# Side-chain swaps in an antibody Fv against a CdiI immunity protein

The target, a CdiI immunity protein domain-containing protein from Burkholderiaceae: MIDESEYPEFHVLFGAYLNQDSEYWGETVDEIVSCFKRDSSPEEIQATLAEIDKFKKETAENLDEIFSETYGFNFDPILWGYTTESFFEELRRLLRE

The starting Fv: VH: QVQLVQSGAEVKKPGASVKVSCKAFGYTFTNALMHWVRQAPGQGLEWVGWILLIFGVARYAQKFQGRVTMTRDTSISTAYMELSRLRSDDTAVYYCARVEHPGGSRLESWGQGTMVTVSS VL: DIQMTQSPSSVSASVGDRVTIACQASQYIDILVNWYQQRPGKAPQLLIYKASNLASGVPSRFSGSGSGTDFTLTINSLQPEDFATYYCQQDYRRPPTFGGGTKLEIK

The two are predicted to dock like this:
């Protein structure tokens, strides 16, 4: 189990952007993440990047299971053509652009 | 349809804090965004912030950053907005407004408003 | 942030008139504009979403149109209960932003 209070930016991203209503923002992860970035401060974007690293470290080999348990209701990477790992790599790339 | 009922009017002195509550009836509390919007007497609508009810995470307008905190208690279906270090220009009606589909900001249900008066 | 400019700021009209209220966004927002009615002393209420869709219970005399940056709210055959202030709001990005309002007064 992870401490969800340590992941406020993930909560915003997966609760309000990459969620069941995401087509409101766009049709691809790229387009939707662009909306998240546009609505976020530089500090919030950097915090999101740090949360990726922290989440991967704290979940280790249980990454897929813990991500699915925490955010799977909102967002399933497989439906978008990703593994959880490849999704985080793409997210990192998009946030740094 | 969701009904939002807010706490009663408040009169405060400059420097104090106020905490306004917004209780939801008739729908699942946690699958939406709750926005807070204020309206000074005779003025238009000004966005204060939102809280994502499922996770309890919030975002605030820049002018309120550091003075506003938005929380919720899912066990009693209630959202809260607390504004600190009050000034006379914080005098306004404060509304909670609910978005049913967190993919947008369509303010579908509004509370009745809470008048907060800040005066010496 | 996306600015929403409403015009006119107020309008006087008679019962039965057709009234049109304009809203302009500072950038492209597709059809993602909502309209709210606020009667005196009451909370705002959603009238129209996605430029042209009537919210539940809204009379058919209300209509909305527009795309891109220019939007209109039209009230056909104005009724006494339509005396209110009307706000547009962009729904394209967060934070949502509102127009300055148009106060509709009955002559």
């Amino acid at each position: 189990m992870i401490d969800e209070s340590e992941y406020p930016e993930f909560h915003v991203l997966f609760g309000a952007y990459l969620n069941q209503d995401s087509e409101y923002w766009g049709e691809t992860v790229d387009e939707i993440v662009s909306c998240f970035k546009r609505d976020s401060s530089p500090e919030e974007i950097q915090a999101t990047l740090a949360e990726i690293d922290k989440f991967k470290k704290e979940t280790a080999e249980n990454l897929d299971e813990i991500f699915s348990e925490t955010y799977g209701f909102n967002f399933d990477p497989i439906l978008w053509g990703y593994t959880t790992e490849s999704f985080f790599e793409e997210l990192r790339r998009l946030l740094r652009e | 349809q969701v009904q939002l009922v807010q706490s009663g009017a408040e009169v405060k002195k400059p420097g104090a804090s106020v905490k306004v509550s917004c209780k939801a009836f008739g729908y699942t509390f946690t699958n939406a965004l709750m926005h807070w919007v204020r309206q000074a007497p005779g003025q238009g609508l000004e966005w204060v912030g939102w809280i994502l009810l499922i996770f309890g995470v919030a975002r605030y307008a820049q002018k309120f950053q550091g003075r506003v905190t938005m929380t919720r208690d899912t066990s009693i279906s209630t959202a809260y907005m607390e504004l600190s270090r009050l000034r006379s220009d914080d005098t306004a009606v404060y509304y909670c407004a609910r978005v049913e589909h967190p993919g947008g900001s369509r303010l579908e249900s509004w509370g009745q408003g809470t008048m907060v008066t800040v005066s010496s | 942030d996306i600015q929403m400019t409403q015009s006119p700021s107020s309008v006087s009209a008679s019962v039965g008139d057709r009234v049109t209220i304009a809203c302009q966004a500072s950038q492209y927002i597709d059809i993602l504009v909502n309209w709210y009615q606020q009667r005196p002393g009451k909370a705002p209420q959603l009238l129209i979403y996605k430029a042209s869709n009537l919210a539940s219970g809204v009379p058919s005399r209300f209509s909305g149109s527009g795309s891109g940056t220019d939007f209109t709210l039209t009230i056909n055959s104005l009724q006494p209960e339509d005396f209110a202030t009307y706000y547009c709001q962009q729904d394209y990005r967060r934070p949502p932003t509102f127009g300055g309002g148009t106060k509709l007064e009955i002559k």

Numbering runs sequentially along each chain, and binder residues are marked VH or VL. The target site combines a helical surface around Pro8, His11, Val12, Gly15 and Ala16, the aromatic pair Tyr24 and Trp25, and the charged residues Glu9, Asp21, Arg38, Asp39 and Glu44.

At the start, VH Trp50, Leu52, Phe55 and Val57 of CDR-H2 cover the helical surface, while VH Arg59 forms salt bridges with target Glu9 and Glu44. CDR-H3 meets target Asp21, and CDR-L3 engages target Ala16, Tyr24, Trp25, Arg38 and Asp39.

All structures here are predicted, and changes in binding are computed from them rather than measured. Each design is built from and compared with the best so far, called the reference.

## VH leucine 52 to tyrosine

With VH leucine 52 swapped to tyrosine, predicted affinity is far lower than the reference's. This CDR-H2 leucine rests against target Gly15, whereas the tyrosine design has no reliable placement. Glycine lets a partner approach the helix closely, so a long, rigid ring may not fit.

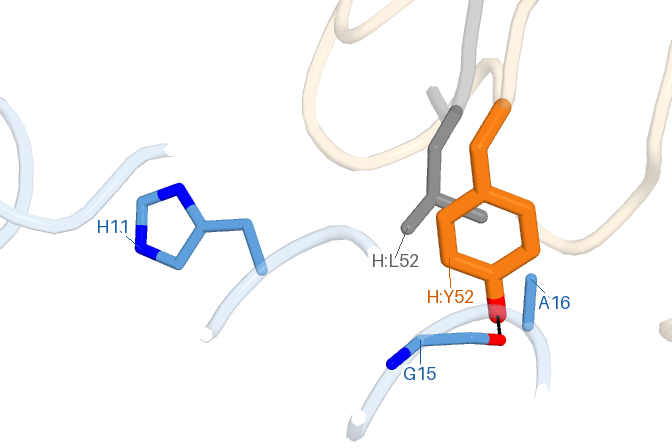
VH leucine 52 to tyrosine, with the old side chain gray, the new one orange, and target His11, Gly15 and Ala16 blue. Here and below, any dashes link polar atoms that lie close in one sampled model; only those that persist from model to model count as bonds in the text.

## VH valine 57 to isoleucine and glycine 103 to aspartate

Swapping VH valine 57 to isoleucine and glycine 103 to aspartate leaves predicted binding trailing far behind the reference. VH Val57 nestles against target Pro8, His11 and Val12, while VH Gly103 in CDR-H3 grazes target Ala16, Asp21, Tyr24 and Trp25. The new pose is uncertain. Extra bulk at either position, or an acid near target Asp21, could be responsible.

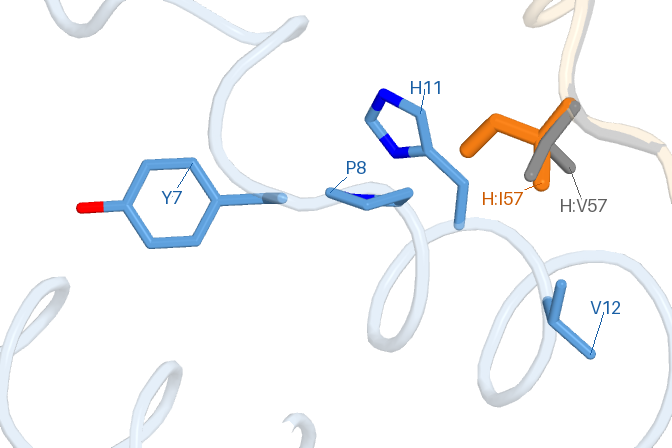
VH valine 57 to isoleucine, overlaid on the reference pose beside target Pro8, His11 and Val12.

## VL arginine 93 to tryptophan and arginine 94 to isoleucine

Together, VL arginine 93 to tryptophan and arginine 94 to isoleucine are predicted to destabilize the complex. In CDR-L3, VL Arg93 lies against target Arg38, and VL Arg94 hydrogen-bonds to the target Ala16 backbone while touching target Trp25 and Asp39. After the swaps the pose shifts, putting the tryptophan on target Pro42 and the isoleucine on target Asp39, Ser40 and Ser41.

CDR-H3 gains contacts with target Tyr24 and Asp39, but the VL Tyr92 backbone loses its hydrogen bond to target Arg38. The new contacts apparently do not repay the lost polar ones.

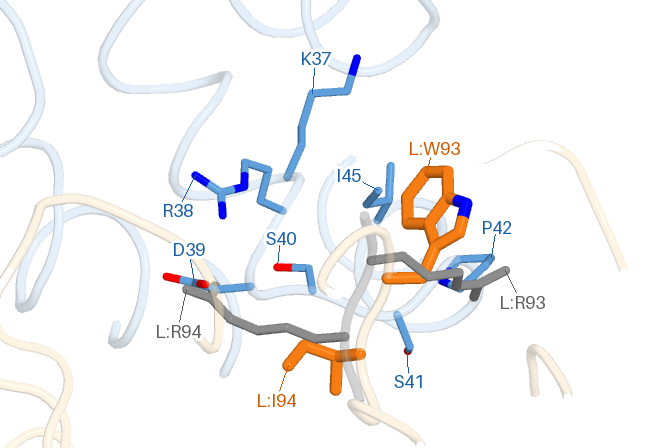
VL arginine 93 to tryptophan and arginine 94 to isoleucine near target Arg38, Asp39 and Pro42, with the old binder overlaid on the new pose.

## VL tyrosine 92 to arginine

In predicted binding, VL tyrosine 92 to arginine is an improvement, and this design becomes the reference. Both residues hydrogen-bond to target Arg38 through their own backbone, a bond that needs no particular side chain. The arginine also brings positive charge close to target Arg38, which is normally unfavorable, so the contacts do not explain the gain.

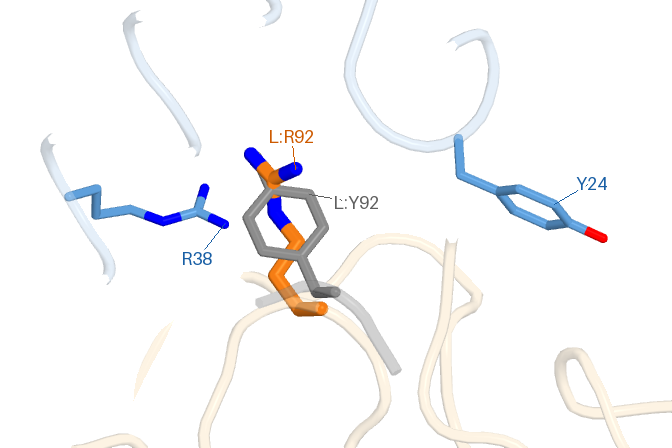
VL tyrosine 92 to arginine beside target Tyr24 and Arg38.

## VH glycine 103 to tyrosine

The VH glycine 103 to tyrosine design greatly underperforms the reference in modelled binding. The glycine only brushes target Asp21, Tyr24 and Trp25, and tyrosine yields no dependable pose. As may be true of the earlier aspartate, a side chain here could crowd the target or disturb a loop shape that needs glycine's flexibility.

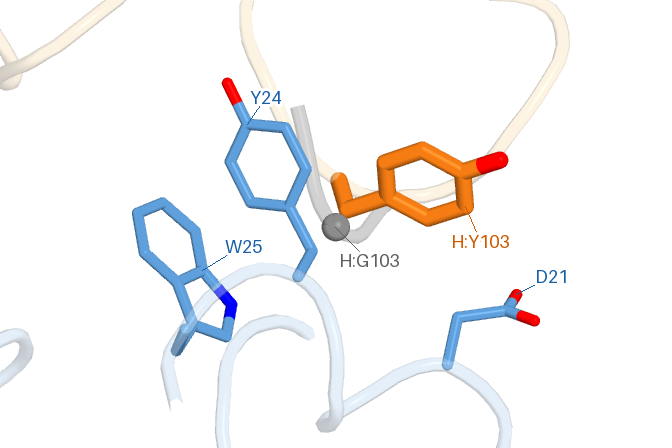
VH glycine 103 to tyrosine beside target Asp21, Tyr24 and Trp25.

## VH valine 57 to lysine and histidine 101 to arginine

With VH valine 57 to lysine and histidine 101 to arginine, computed affinity falls far below the reference's. The valine fits against target Pro8, His11 and Val12, and the CDR-H3 histidine against target Asp21; neither replacement can be placed with confidence. Burying a charge in the valine's largely nonpolar niche is a plausible cost, though the arginine may contribute.

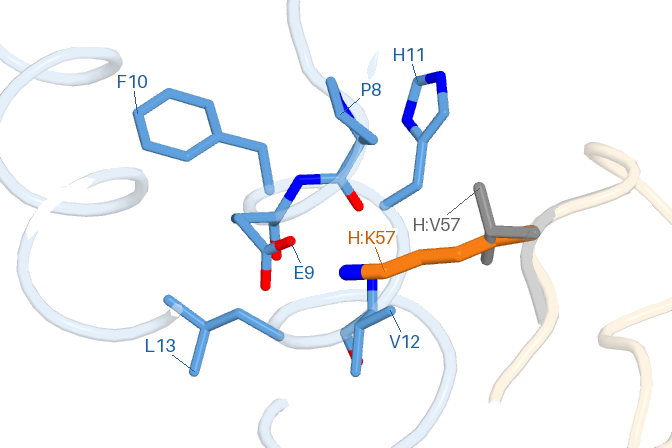
VH valine 57 to lysine, overlaid on the reference pose near target Pro8, Glu9, His11 and Val12.

## VL arginine 94 to leucine

Predicted binding of the VL arginine 94 to leucine design trails that of the reference. The arginine hydrogen-bonds to the target Ala16 backbone and lies along target Trp25 and Asp39. Leucine makes only a hydrogen bond from its own backbone to target Asp39, suggesting that arginine's reach and polar tip matter here.

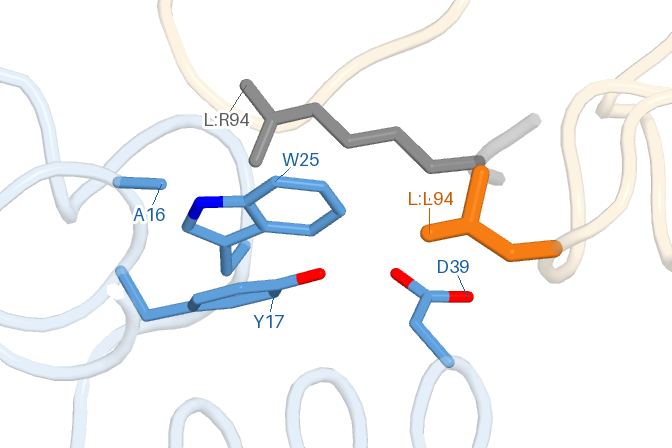
VL arginine 94 to leucine among target Ala16, Tyr17, Trp25 and Asp39.

## VH serine 105 to glutamate and VL arginine 93 to glycine

VH serine 105 to glutamate with VL arginine 93 to glycine is predicted to stabilize the complex, and both swaps enter the reference. Neither residue at VH 105, in CDR-H3, holds a lasting target contact. VL Arg93 has a salt bridge with target Asp39 and a hydrogen bond to the target Arg38 backbone, but also sits against that residue's like charge. Glycine merely skims both.

Elsewhere, VH Asn31 and Arg59 gain hydrogen bonds to target Asn74 and Ser40 respectively, and VH Pro102 meets target Asp21. Less crowding of positive charge may help, but neither swap can be credited alone.

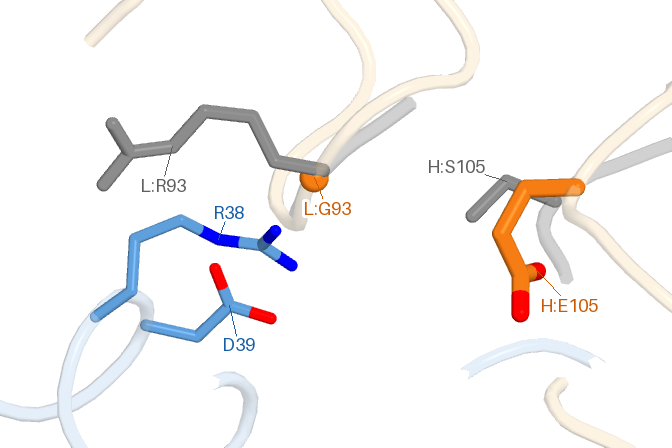
VL arginine 93 to glycine and VH serine 105 to glutamate, with target Arg38 and Asp39.

## VH arginine 106 to leucine and leucine 107 to arginine

VH arginine 106 to leucine with leucine 107 to arginine is a large step backward in predicted binding. Neither CDR-H3 position consistently touches the target before or after, yet the Fv adopts a different pose. Direct contacts cannot explain the loss, though a reshaped loop might.

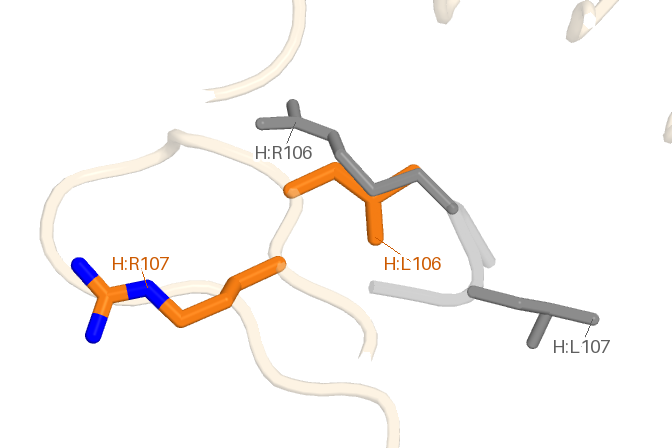
VH arginine 106 to leucine and leucine 107 to arginine, with the old binder overlaid on the new pose.

## VH leucine 33 to phenylalanine and VL alanine 51 to threonine

The design pairing VH leucine 33 to phenylalanine with VL alanine 51 to threonine falls far short of the reference in modelled binding. In CDR-H1, the leucine has no persistent target contact and the phenylalanine just reaches target Asp39. VL 51, in CDR-L2, has no lasting contact either way.

The pose shifts, breaking the hydrogen bonds from VH Asn31 to target Asn74 and from VL Arg92 to target Arg38, and parting VL Arg94 from target Tyr17. Either swap could drive this movement.

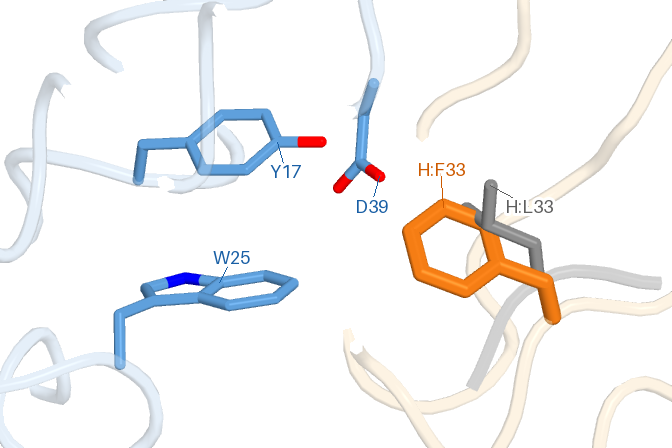
VH leucine 33 to phenylalanine near target Tyr17, Trp25 and Asp39, with the old binder overlaid on the new pose.

## VH arginine 106 to leucine

On its own, VH arginine 106 to leucine gives lower predicted affinity than the reference. The arginine has no regular target partner, and leucine only grazes target Tyr24. The pose shifts, separating VH Asn31, Phe55 and Pro102 from target Asn74, Tyr71 and Asp21 respectively. The arginine may therefore support the interface indirectly.

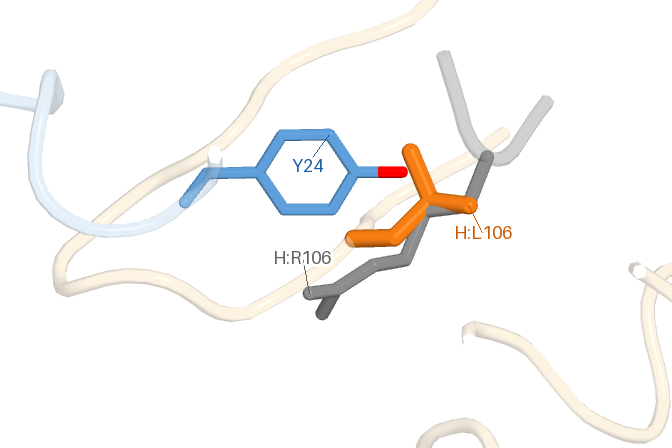
VH arginine 106 to leucine near target Tyr24, with the old binder overlaid on the new pose.

## VL proline 95 to arginine

With VL proline 95 to arginine, expected binding lags far behind the reference. Neither residue steadily engages the target, but the pose moves. VL Arg94 picks up target Val12 and Ser40 as VH Trp50 and Arg59 lose them, and VH Asn31 releases target Asn74. Proline's constrained backbone probably helps hold CDR-L3 in shape.

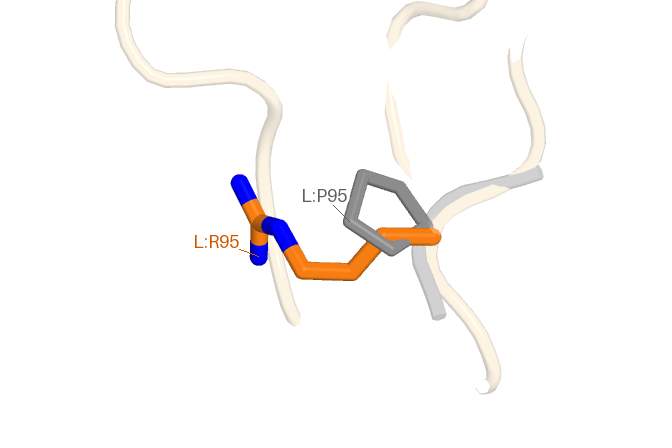
VL proline 95 to arginine, with the old binder overlaid on the new pose.

## VL leucine 32 to asparagine and arginine 92 to glycine

VL leucine 32 to asparagine with arginine 92 to glycine strongly destabilizes the modelled complex. The CDR-L1 leucine lightly touches target Tyr24, and the arginine's backbone bonds to target Arg38; the new design has no trustworthy pose. Glycine may loosen CDR-L3, or polar asparagine may suit the neighboring target ring poorly.

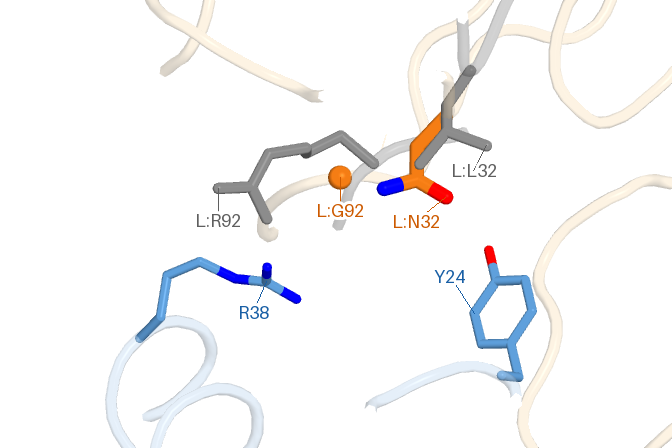
VL leucine 32 to asparagine and arginine 92 to glycine, beside target Tyr24 and Arg38.

## VL aspartate 91 to leucine and glycine 93 to arginine

For predicted binding, VL aspartate 91 to leucine with glycine 93 to arginine is a major setback. VL Asp91 hydrogen-bonds to target Tyr24 through both backbone and side chain, while VL Gly93 skims target Arg38 and Asp39. No convincing pose emerges after the swaps. Leucine cannot make the side-chain bond, and the restored arginine adds charge near target Arg38, so both are suspects.

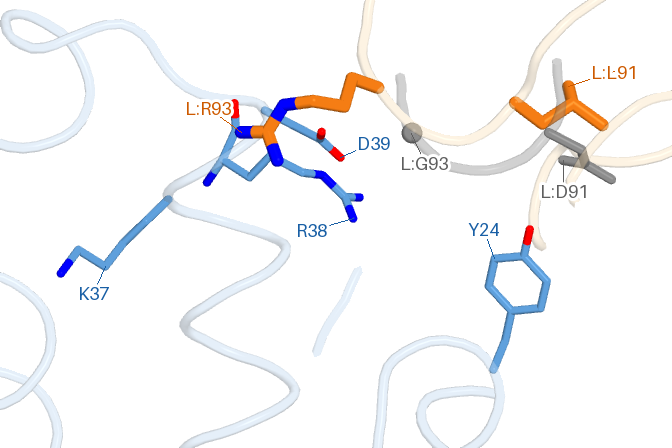
VL aspartate 91 to leucine and glycine 93 to arginine, overlaid on the reference pose near target Tyr24, Arg38 and Asp39.

## VH phenylalanine 55 to tyrosine and VL arginine 92 to tyrosine

The design with VH phenylalanine 55 to tyrosine and VL arginine 92 to tyrosine greatly underperforms the reference in computed binding. VH Phe55 lies against target His11, Gly15 and Tyr71, and VL Arg92 bonds to target Arg38; where the tyrosines sit is unresolved. The VL swap undoes an earlier gain, and a hydroxyl at VH 55 may be costly to bury.

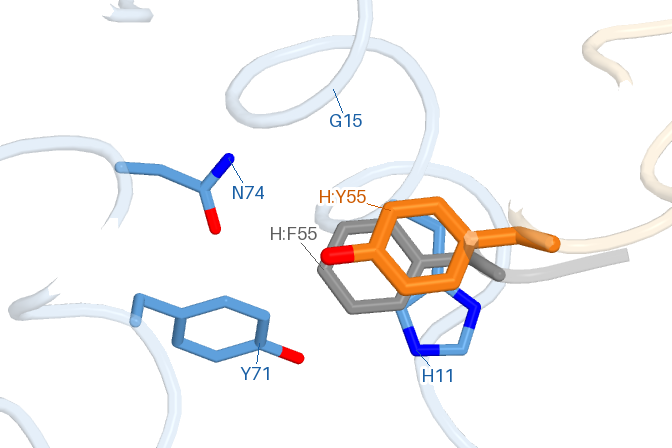
VH phenylalanine 55 to tyrosine among target His11, Gly15, Tyr71 and Asn74.

## VH leucine 33 to phenylalanine and leucine 107 to arginine

With VH leucine 33 to phenylalanine and leucine 107 to arginine, predicted affinity is higher than the reference's, and both swaps are kept. Where leucine has no lasting contact, VH Phe33 now sits against target Ala16 and Trp25, a nonpolar surface suited to its ring. VH 107 still has no steady partner on the target.

VH Leu52 gains target Ala16, and VH His101 gains target Tyr24 and Trp25, while VH Asn31, Phe55 and Pro102 lose target Asn74, Tyr71 and Asp21 respectively. Each swap also appears, with another partner, in a design predicted to bind far worse, so their value seems to depend on context.

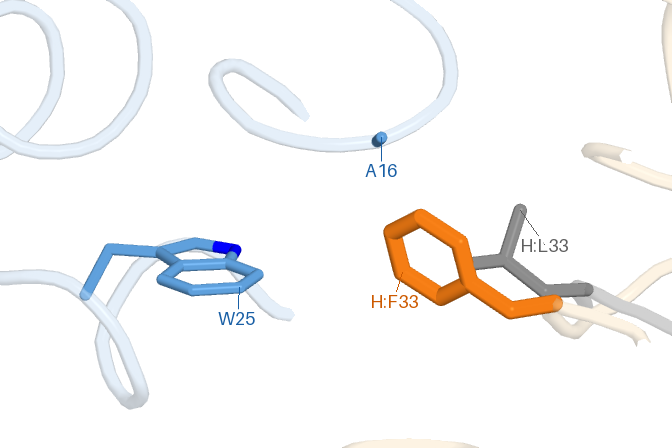
VH leucine 33 to phenylalanine beside target Ala16 and Trp25.

## The resulting Fv

That last design is the best overall: VH: QVQLVQSGAEVKKPGASVKVSCKAFGYTFTNAFMHWVRQAPGQGLEWVGWILLIFGVARYAQKFQGRVTMTRDTSISTAYMELSRLRSDDTAVYYCARVEHPGGERRESWGQGTMVTVSS VL: DIQMTQSPSSVSASVGDRVTIACQASQYIDILVNWYQQRPGKAPQLLIYKASNLASGVPSRFSGSGSGTDFTLTINSLQPEDFATYYCQQDRGRPPTFGGGTKLEIK

It carries VH Phe33, Glu105 and Arg107 with VL Arg92 and Gly93. It is predicted to bind far better than the starting Fv, and its interface is modelled with confidence.

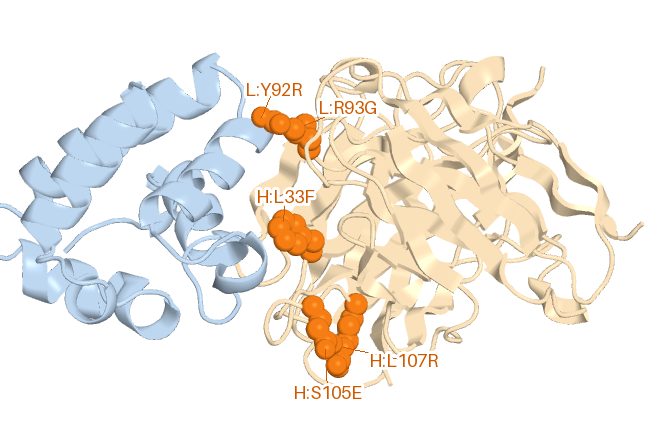
The whole final complex, with the target pale blue, the binder pale orange, and side chains that differ from the start as orange spheres.

## What this target wants from a binder

The predictions favor closely fitted nonpolar side chains over the target's helical surface: VH Trp50, Leu52, Phe55 and Val57. An aromatic VH Phe33 extends that cover to target Ala16 and Trp25 when accompanied by VH Arg107. Target Tyr24 takes ring packing and hydrogen bonds, supplied in the final model by VH His101 and Arg106 and VL Tyr49 and Lys50.

They also favor long, basic side chains at the target's acids. VH Arg59 pairs with target Glu9 and Glu44, while VL Arg94 ends up bonding to target Glu44 and the target Asp39 backbone. Near target Arg38, the preferred arrangement is VL Arg92, bonding through its backbone, beside a small VL Gly93, whose gain comes jointly with VH Glu105.

The predictions argue against tyrosine at VH 52 or 103, leucine at VL 94 or VH 106, and arginine in place of VL Pro95. Larger or charged residues at VH 57, a hydroxyl at VH 55 and loss of VL Asp91 also look unfavorable, though only on the evidence of paired swaps. Loop residues without direct contacts deserve care too, since changing them can move the whole modelled interface.